Mutating a nanobody against an Imperialibacter NUDIX domain-containing protein

The target, a NUDIX domain-containing protein from Imperialibacter: MKIFINDIPVSIKKLDEVQNFEQYNHIVDGKRDGIDTKKLQDDVLVINASKEDIDKLLQLMTKKKLKDLDAVTFAVSKRKATINHLKEKFNIVEAAGGVVEKGDQILLIHRLGKWDFPKGKLEKKETPEMAAVREVEEECRVKVLLGEKICATYHTYIMNEKYILKKTHWYRMDLIDDSQMTPQKEENIDELRWMEIRDVRASLYNSYRSIRHVAREFYKVKREAYNS

The starting nanobody, numbered sequentially along its chain: QVQLVETGGGSVQAGDSLTLSCAASERNDDTLWMGWYRQVPGKEREPVAALLLGGPKANYADSVEGRFTISRDNAKNTMYLRMSSLKPEDTAVYYCAALVLYGNGGSRKYWGQGTQVTVSS

Structure prediction before any mutation:
């Protein structure tokens, strides 16, 4: 599970899942140090984090733009319980989207100045699978076949003083027809582009961190499907 | 586990017709679509046609629309691809595929072993 709070990646792990402590710029011990905002820069590991420590950091991240913070990892004793605690603090909105393949190329959209993958909110009584296909076909005017699940991403924001957690279900998709392909300008999409794998990485410098994560998971799933 | 077995491939002349069959080992109510892909040596496998299993909708690649027809016999758990007006560029290995949905939002694609179609000038 990967959570993006104001586009800052937050990971929740058990301590024995944390490898290579030297990769973190700051290590904070929740039992000894508390949450010190001066240490919230670069890559941060928080060990022995309580639910209260997590809540405090989430509030700081949500209310302050911590421009120097690149990532936070919480090392906790009860990972599933901690994840459920975090989810309970937000109003859940569900969305779905896809990474569409055409041979060795994948489809990217350019929206509001950033590269992205096509996605949108679920409609009433819609499954994520149905929504993923519908949103891709609406935003890009293509026909696609649903493939394997890539991942789910969680992205937070505040709207009207409400804490929103947007869960996006991501799927691989195969292109079947792009003869009518055109961007849905009503959704602020001004360009669609088929990109080779080697060009995707460069374009995603201008994207949300959550979208870079989806791309990495896509290549992982593609590699695993090849080997099975 | 869904097992898919293709039959009906072979060698034909340009302009001829050929029908492929894909027999499924069992009916699976969680199957979202069944369809056909094809692969030319040195290229990626590409979708040709698919049938959504909850309604009459079929989708076709632009290169085969109007020439190919996908259909299903639910009683036999068998899907067909009728290929008319065949062209040399239709030469490929044709694969039957099915996407099965699992609980918790999972999905998995199943493949047949493939059947060769060769279209001579």
């Amino acid at each position: 599970m990967k959570i993006f709070i104001n586009d800052i990646p937050v990971s929740i792990k058990k301590l024995d899942e944390v490898q290579n402590f030297e990769q973190y710029n700051h290590i904070v011990d929740g039992k000894r140090d508390g949450i010190d905002t001066k240490k919230l820069q670069d890559d941060v590991l928080v060990i022995n984090a309580s639910k209260e420590d997590i809540d405090k950091l989430l509030q700081l991240m949500t209310k302050k733009k911590l421009k120097d913070l690149d990532a936070v990892t919480f090392a906790v004793s009860k990972r599933k319980a901690t994840i459920n605690h975090l989810k309970e603090k937000f109003n859940i909105v569900e969305a779905a989207g896809g990474v569409v393949e055409k041979g060795d190329q994948i489809l990217l959209i350019h929206r509001l100045g950033k590269w992205d993958f096509p996605k949108g909110k679920l409609e009433k009584k819609e499954t994520p699978e149905m929504a993923a296909v519908r949103e891709v076909e609406e935003e890009c005017r293509v026909k696609v076949l649903l493939g394997e699940k890539i991942c789910a991403t969680y992205h937070t924001y505040i709207m009207n003083e409400k804490y929103i957690l947007k869960k996006t279900h991501w799927y691989r998709m195969d292109l079947i027809d792009d003869s009518q392909m055109t961007p849905q300008k009503e959704e602020n999409i001004d360009e669609l582009r088929w990109m080779e794998i080697r060009d995707v990485r460069a374009s995603l410098y201008n994207s949300y961190r959550s979208i870079r994560h989806v791309a990495r998971e896509f290549y992982k799933v593609k590699r695993e499907a090849y080997n099975s | 586990q869904v097992q898919l077995v293709e039959t009906g491939g072979g060698s034909v002349q340009a302009g001829d017709s050929l029908t492929l069959s894909c027999a499924a080992s069992e009916r699976n109510d969680d199957t979202l679509w069944m369809g056909w892909y094809r692969q030319v040596p040195g290229k990626e496998r590409e979708p040709v046609a698919a049938l959504l299993l909850g309604g009459p909708k079929a989708n076709y690649a632009d290169s085969v629309e109007g020439r190919f027809t996908i259909s299903r016999d639910n009683a036999k758990n068998t899907m067909y691809l009728r290929m008319s007006s065949l062209k040399p560029e239709d030469t490929a290995v044709y694969y039957c595929a099915a996407l099965v949905l699992y609980g918790n939002g999972g999905s998995r694609k199943y493949w047949g072993q493939g059947t060769q179609v060769t279209v001579s000038s």

All structures and binding outcomes here were predicted by computation, and none was checked by experiment.

1. Applied to the starting nanobody, p.Tyr102Leu and p.Ser107Leu in CDR3 were predicted to disfavor binding. Ser107 had hydrogen-bonded to the backbone of target Gly147 and Lys149, whereas leucine lay against target Glu129, Leu146 and Tyr171. Position 102 made no lasting contact either way. The new packing may not have repaid the lost hydrogen bonds and contacts shed elsewhere.

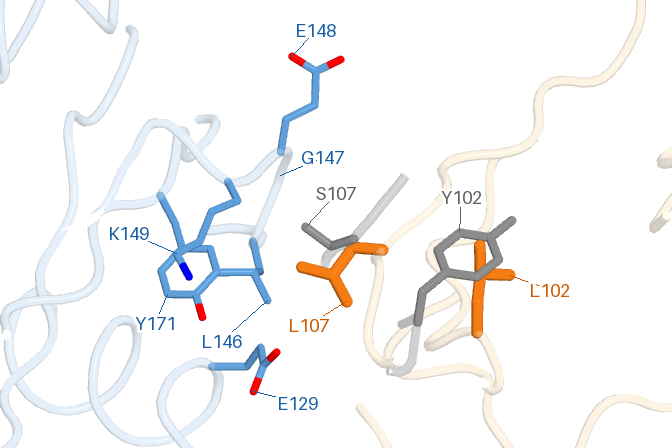
Mutations p.Ser107Leu and p.Tyr102Leu, with old side chains gray, new ones orange, and target residues including Glu129, Leu146 and Tyr171 blue. Each close-up shows one of several predicted models, with close polar atoms joined by dashes; the discussion ignores those that don't recur across predictions.

2. The CDR3 mutant carrying p.Leu101Tyr, p.Gly105Phe and p.Ser107Lys was predicted to bind far worse. Originally, Leu101 touched target Glu129, and the Gly105 backbone hydrogen-bonded to target Tyr171. Three larger side chains may have crowded the loop, but no reliable pose emerged to confirm this.

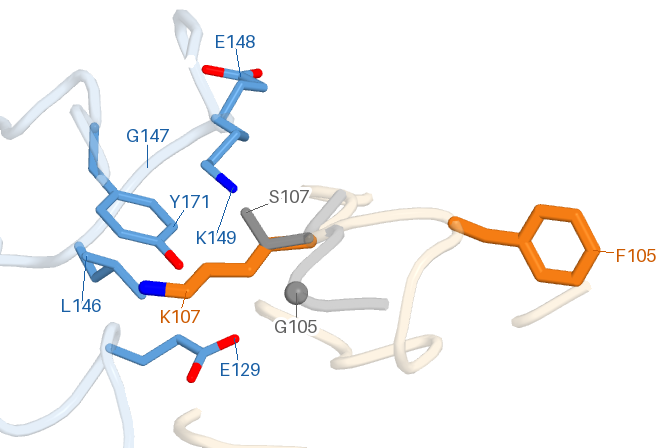
Mutations p.Ser107Lys and p.Gly105Phe, overlaid on the parent pose with target Glu129, Lys149 and Tyr171.

3. With p.Trp33Met, p.Ala50Leu and p.Leu99Ile introduced, one in each CDR, predicted affinity fell sharply. Trp33 and Ala50 had rested against target Leu145, and Leu99 against target Leu146 and Gly147. The mutant could not be placed with confidence, perhaps because its fit to this hydrophobic strand was disturbed.

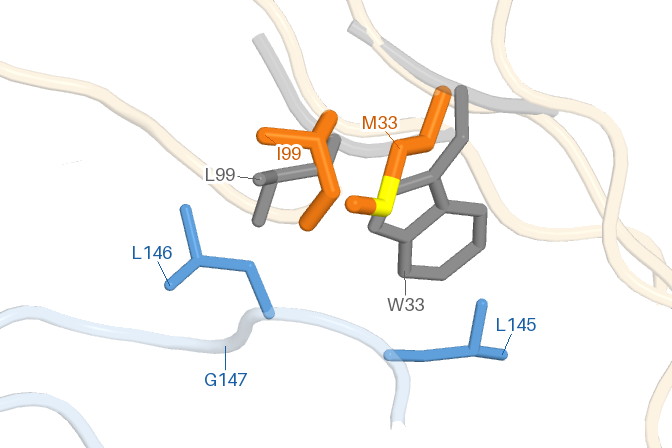
Mutations p.Trp33Met and p.Leu99Ile, overlaid on the parent pose with target Leu145, Leu146 and Gly147.

4. When p.Trp33Phe and p.Ser107Asn entered the parent sequence, modelled binding declined steeply, leaving no dependable pose. Trp33 had also hydrogen-bonded to the backbone of target Leu146. Phenylalanine lacks tryptophan's ring NH donor, though disruption of Ser107's hydrogen bonds could have mattered too.

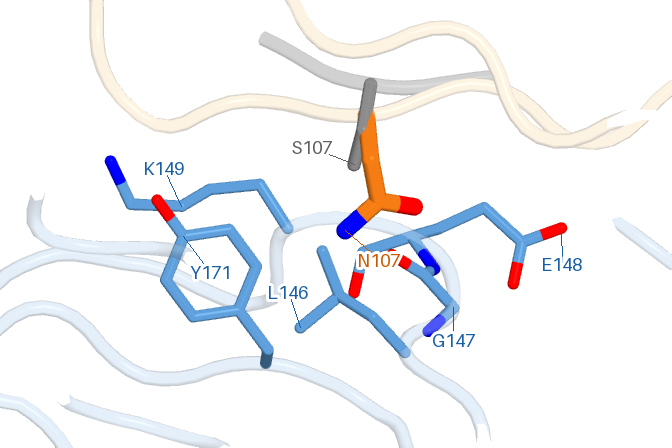
Mutation p.Ser107Asn, overlaid on the parent pose with target Gly147 and Lys149.

5. Relative to the parent sequence, p.Leu32Ile in CDR1 with p.Leu99Arg and p.Gly105Asn in CDR3 greatly lowered predicted affinity. Both leucines had touched target Leu146. Placing a charge against that nonpolar side chain may have been costly, but the mutant's position was too uncertain to tell.

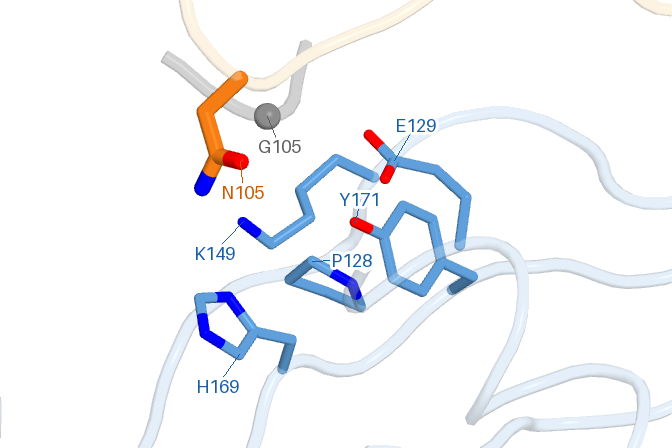
Mutation p.Gly105Asn, overlaid on the parent pose with target Glu129, His169 and Tyr171.

6. The CDR3 combination p.Leu99Phe, p.Leu101Asn and p.Gly105Ile was a predicted improvement and became the parent sequence. Phe99 covered target Leu146 and Gly147 as leucine had, possibly more fully with its broad ring. However, positions 101 and 105 lost their contacts, and Ser107 its hydrogen bonds. Although binder Asn59 gained target Lys143, the contacts did not readily explain the result.

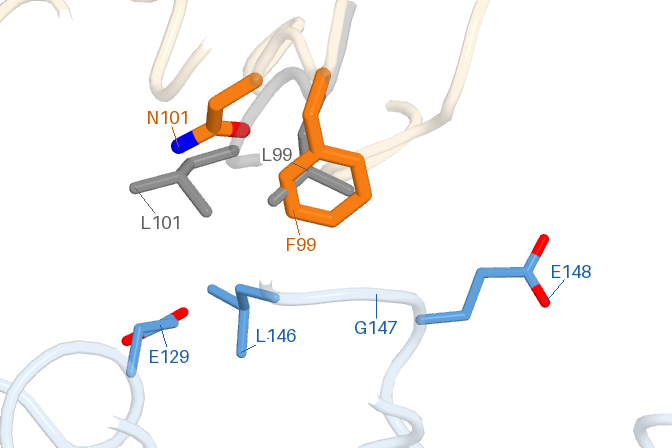
Mutations p.Leu99Phe and p.Leu101Asn with target Glu129, Leu146 and Gly147.

7. Applied to this new parent, p.Asn59Phe in CDR2 and p.Lys109Leu in CDR3 strongly disfavored modelled binding. Asn59 had touched target Lys143 and Ile176, while Lys109 formed a salt bridge with target Asp174. No credible pose was found, and losing that charge pair was one plausible cause.

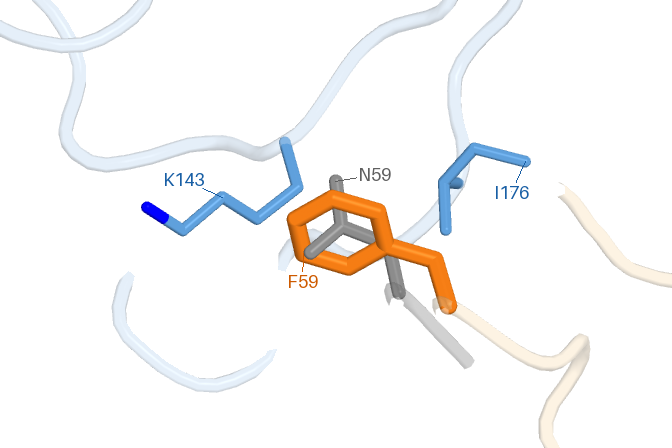
Mutation p.Asn59Phe with target Lys143 and Ile176.

8. The mutant with p.Leu52Ile in CDR2 and p.Ile105Ser in CDR3 was predicted to bind about as well as its parent, and was not kept. Ile52 newly grazed target Leu145, and position 105 still had no steady partner. A new hydrogen bond from binder Asn101 to target Glu129 brought no evident benefit.

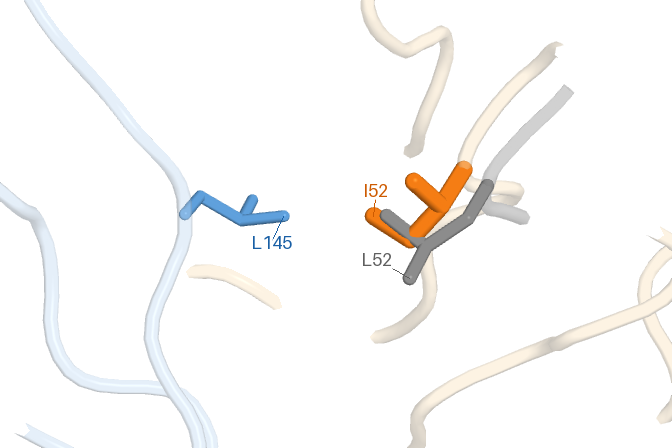
Mutation p.Leu52Ile with target Leu145.

9. With p.Asn101Lys and p.Ile105Ser introduced, predicted affinity held steady, and the parent stayed. Unlike asparagine, Lys101 reached target Glu129 and formed a salt bridge, while binder Tyr37 lost its packing against target Asp174. The bridge may only have repaid the cost of drawing its charges away from water.

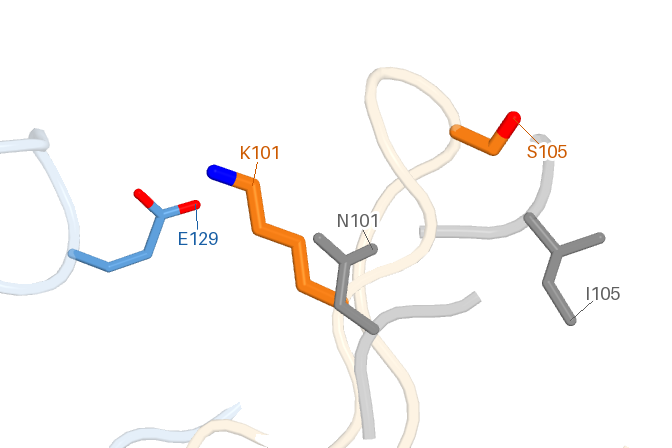
Mutations p.Asn101Lys and p.Ile105Ser with target Glu129.

10. When p.Gly54Trp in CDR2 was introduced with p.Asn101Lys, modelled binding improved, and both were carried forward. Where glycine had made no stable contact, Trp54 lay against Met130 and Val133, a nonpolar patch on the target helix suited to a large ring. Lys101 again paired with target Glu129, and binder Lys57 and Asn59 gained a salt bridge and a hydrogen bond, respectively, to target Glu137. The wider hold on the helix probably helped.

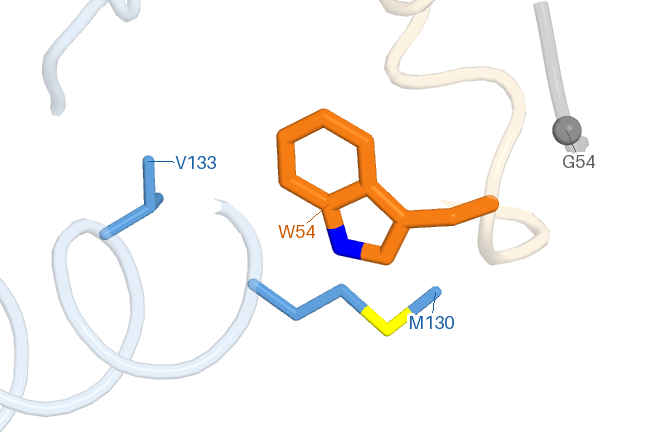
Mutation p.Gly54Trp with target Met130 and Val133.

11. Against that baseline, p.Ala50Ile, p.Asn59His and p.Phe99Leu lowered predicted affinity substantially. Ile50 and Leu99 still met the target strand, but the nanobody shifted. His59 touched target Ile176 without asparagine's hydrogen bonds to target Glu137 and the Val144 backbone, and binder Tyr37 lost its bond to target Asp174. Extra bulk at position 50 might have contributed to the shift.

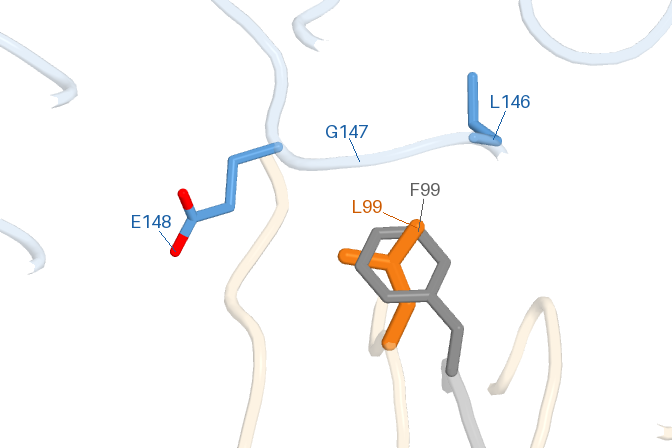
Mutation p.Phe99Leu with target Leu146, Gly147 and Glu148.

12. The pair p.Phe99Ala and p.Ser107Ile was predicted to be a wash and was not retained. Ala99 only brushed target Leu146. Meanwhile Ile107, replacing a serine that had skimmed target Glu148, settled against target Leu146, Gly147 and Tyr171. One hydrophobic side chain apparently took over the surface that another had vacated.

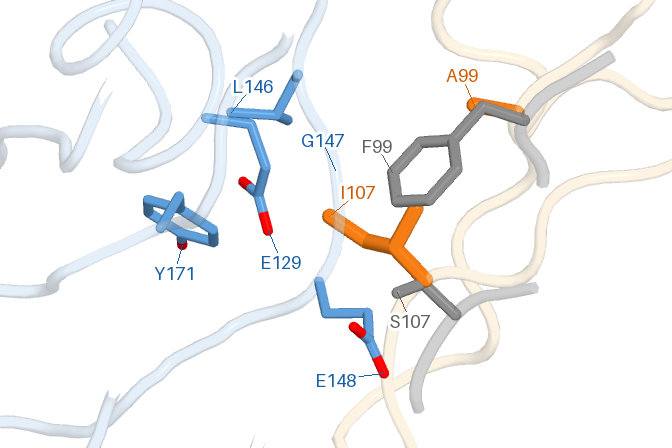
Mutations p.Ser107Ile and p.Phe99Ala with target Leu146, Gly147 and Tyr171.

13. Applied together, p.Asn59Tyr, p.Ser107His and p.Lys109Arg favored predicted binding, giving a new parent sequence. Tyr59 kept the hydrogen bond to target Glu137 and spread its ring across target Glu137, Lys143 and Ile176. His107 hydrogen-bonded to target Glu129, and Arg109 preserved the bridge to target Asp174. Adding packing while satisfying these acidic residues may explain the gain, though no mutation was tested alone.

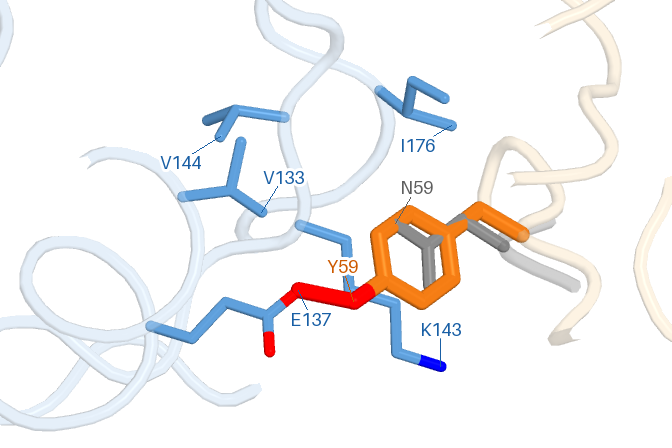
Mutation p.Asn59Tyr with target Glu137, Lys143 and Ile176.

14. The mutant with p.Tyr59Leu, p.Lys101Glu and p.Arg109Tyr was predicted to bind far worse. Leu59 still touched target Lys143 and Ile176 but could not hydrogen-bond to target Glu137. Glu101 faced a like charge in target Glu129, and Tyr109 gave up the bridge to target Asp174. Poorer charge matching was a likely cause.

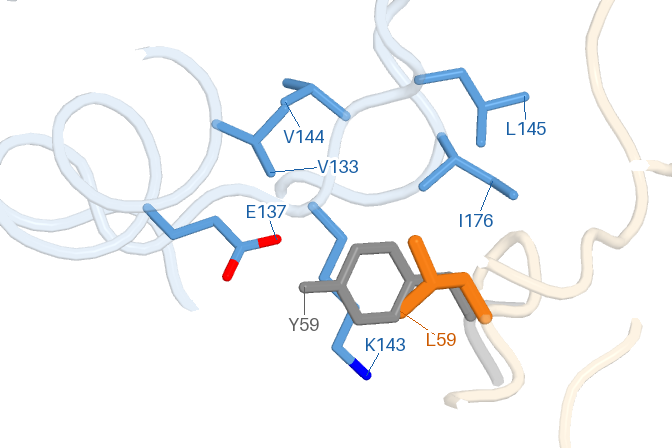
Mutation p.Tyr59Leu with target Glu137, Lys143 and Ile176.

15. With p.Tyr59Trp, p.Lys101Arg and p.Arg109Glu introduced, computed affinity fell steeply, and no trustworthy pose remained. Arg101 conserved its charge, but Trp59 lacked tyrosine's hydroxyl, and Glu109 would be expected to repel target Asp174, arginine's former partner.

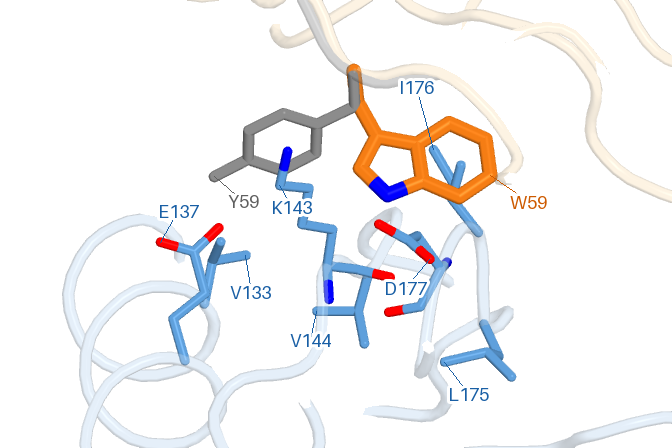
Mutation p.Tyr59Trp, overlaid on the parent pose with target Glu137, Lys143 and Ile176.

16. When p.Trp33Ile, p.Tyr59Leu and p.Lys101Asn entered the parent sequence, predicted binding declined severely. The old side chains had made polar contacts with the target's Leu146 backbone, Glu137 and Glu129, respectively. Removing them together may explain why the complex could not be modelled confidently.

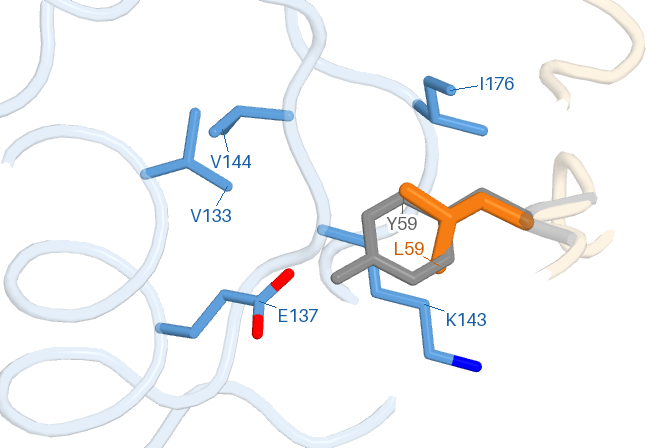
Mutation p.Tyr59Leu, overlaid on the parent pose with target Glu137, Lys143 and Ile176.

17. Compared with the parent sequence, p.Leu32His, p.Phe99Leu and p.Arg109Leu greatly lowered predicted affinity. Position 32 moved its contact from target Glu129 to Leu146, and Leu99 kept phenylalanine's partners. Leu109 lost the bridge to target Asp174, while binder Trp54 and Lys57 let go of target Val133 and Glu137, suggesting a looser hold on both strand and helix.

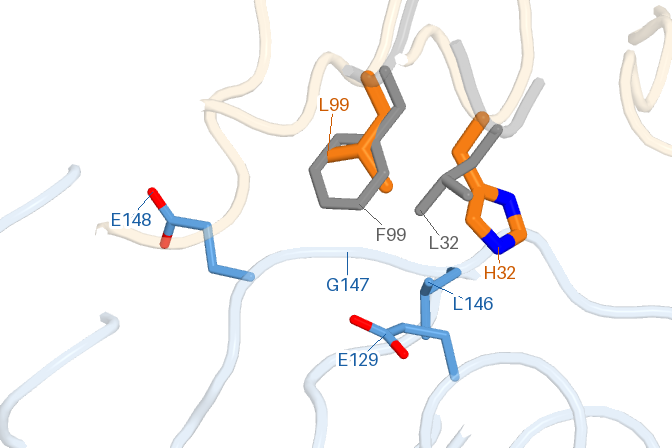
Mutations p.Phe99Leu and p.Leu32His with target Glu129, Leu146 and Gly147.

Mutant 13 was the best design overall, with a confidently modelled interface and far better predicted binding than the start. It carried p.Gly54Trp, p.Asn59Tyr, p.Leu99Phe, p.Leu101Lys, p.Gly105Ile, p.Ser107His and p.Lys109Arg.

Its sequence: QVQLVETGGGSVQAGDSLTLSCAASERNDDTLWMGWYRQVPGKEREPVAALLLWGPKAYYADSVEGRFTISRDNAKNTMYLRMSSLKPEDTAVYYCAAFVKYGNIGHRRYWGQGTQVTVSS

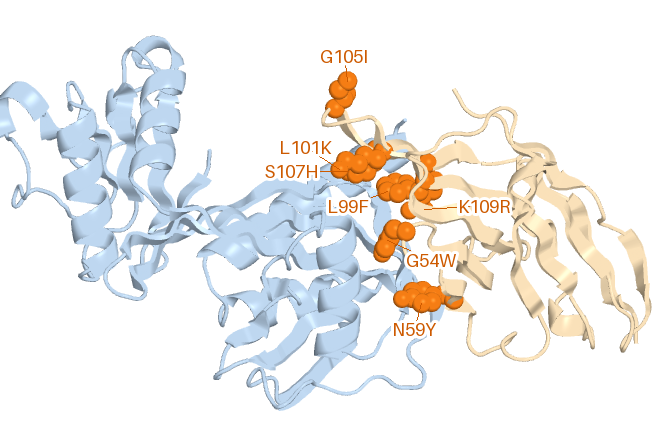
The final complex, with the target pale blue, the binder pale orange and side chains that differ from the start shown as orange spheres.

The predictions favored a binder that covered the target's Leu145 to Gly147 strand with nonpolar groups: tryptophan at 33, which also bonded to the backbone, a small alanine at 50, and phenylalanine at 99, although alanine was tolerated there alongside Ile107. Framework Tyr37 and Pro47 supported this core. On the target helix, the better designs set Trp54 against target Met130 and Val133, and offered hydrogen-bond donors or positive charges to the acids: binder Lys57 and Tyr59 for target Glu137, and binder Lys101 and His107 for target Glu129. Target Asp174 was best matched by lysine or arginine at binder position 109.

The changes to avoid were replacing the binder's Trp33, enlarging Ala50, removing the positive charge at 109, and pointing acidic side chains at the target's own. Each appeared only in mutants with far worse predicted binding, though always alongside other mutations, so their individual costs remained uncertain.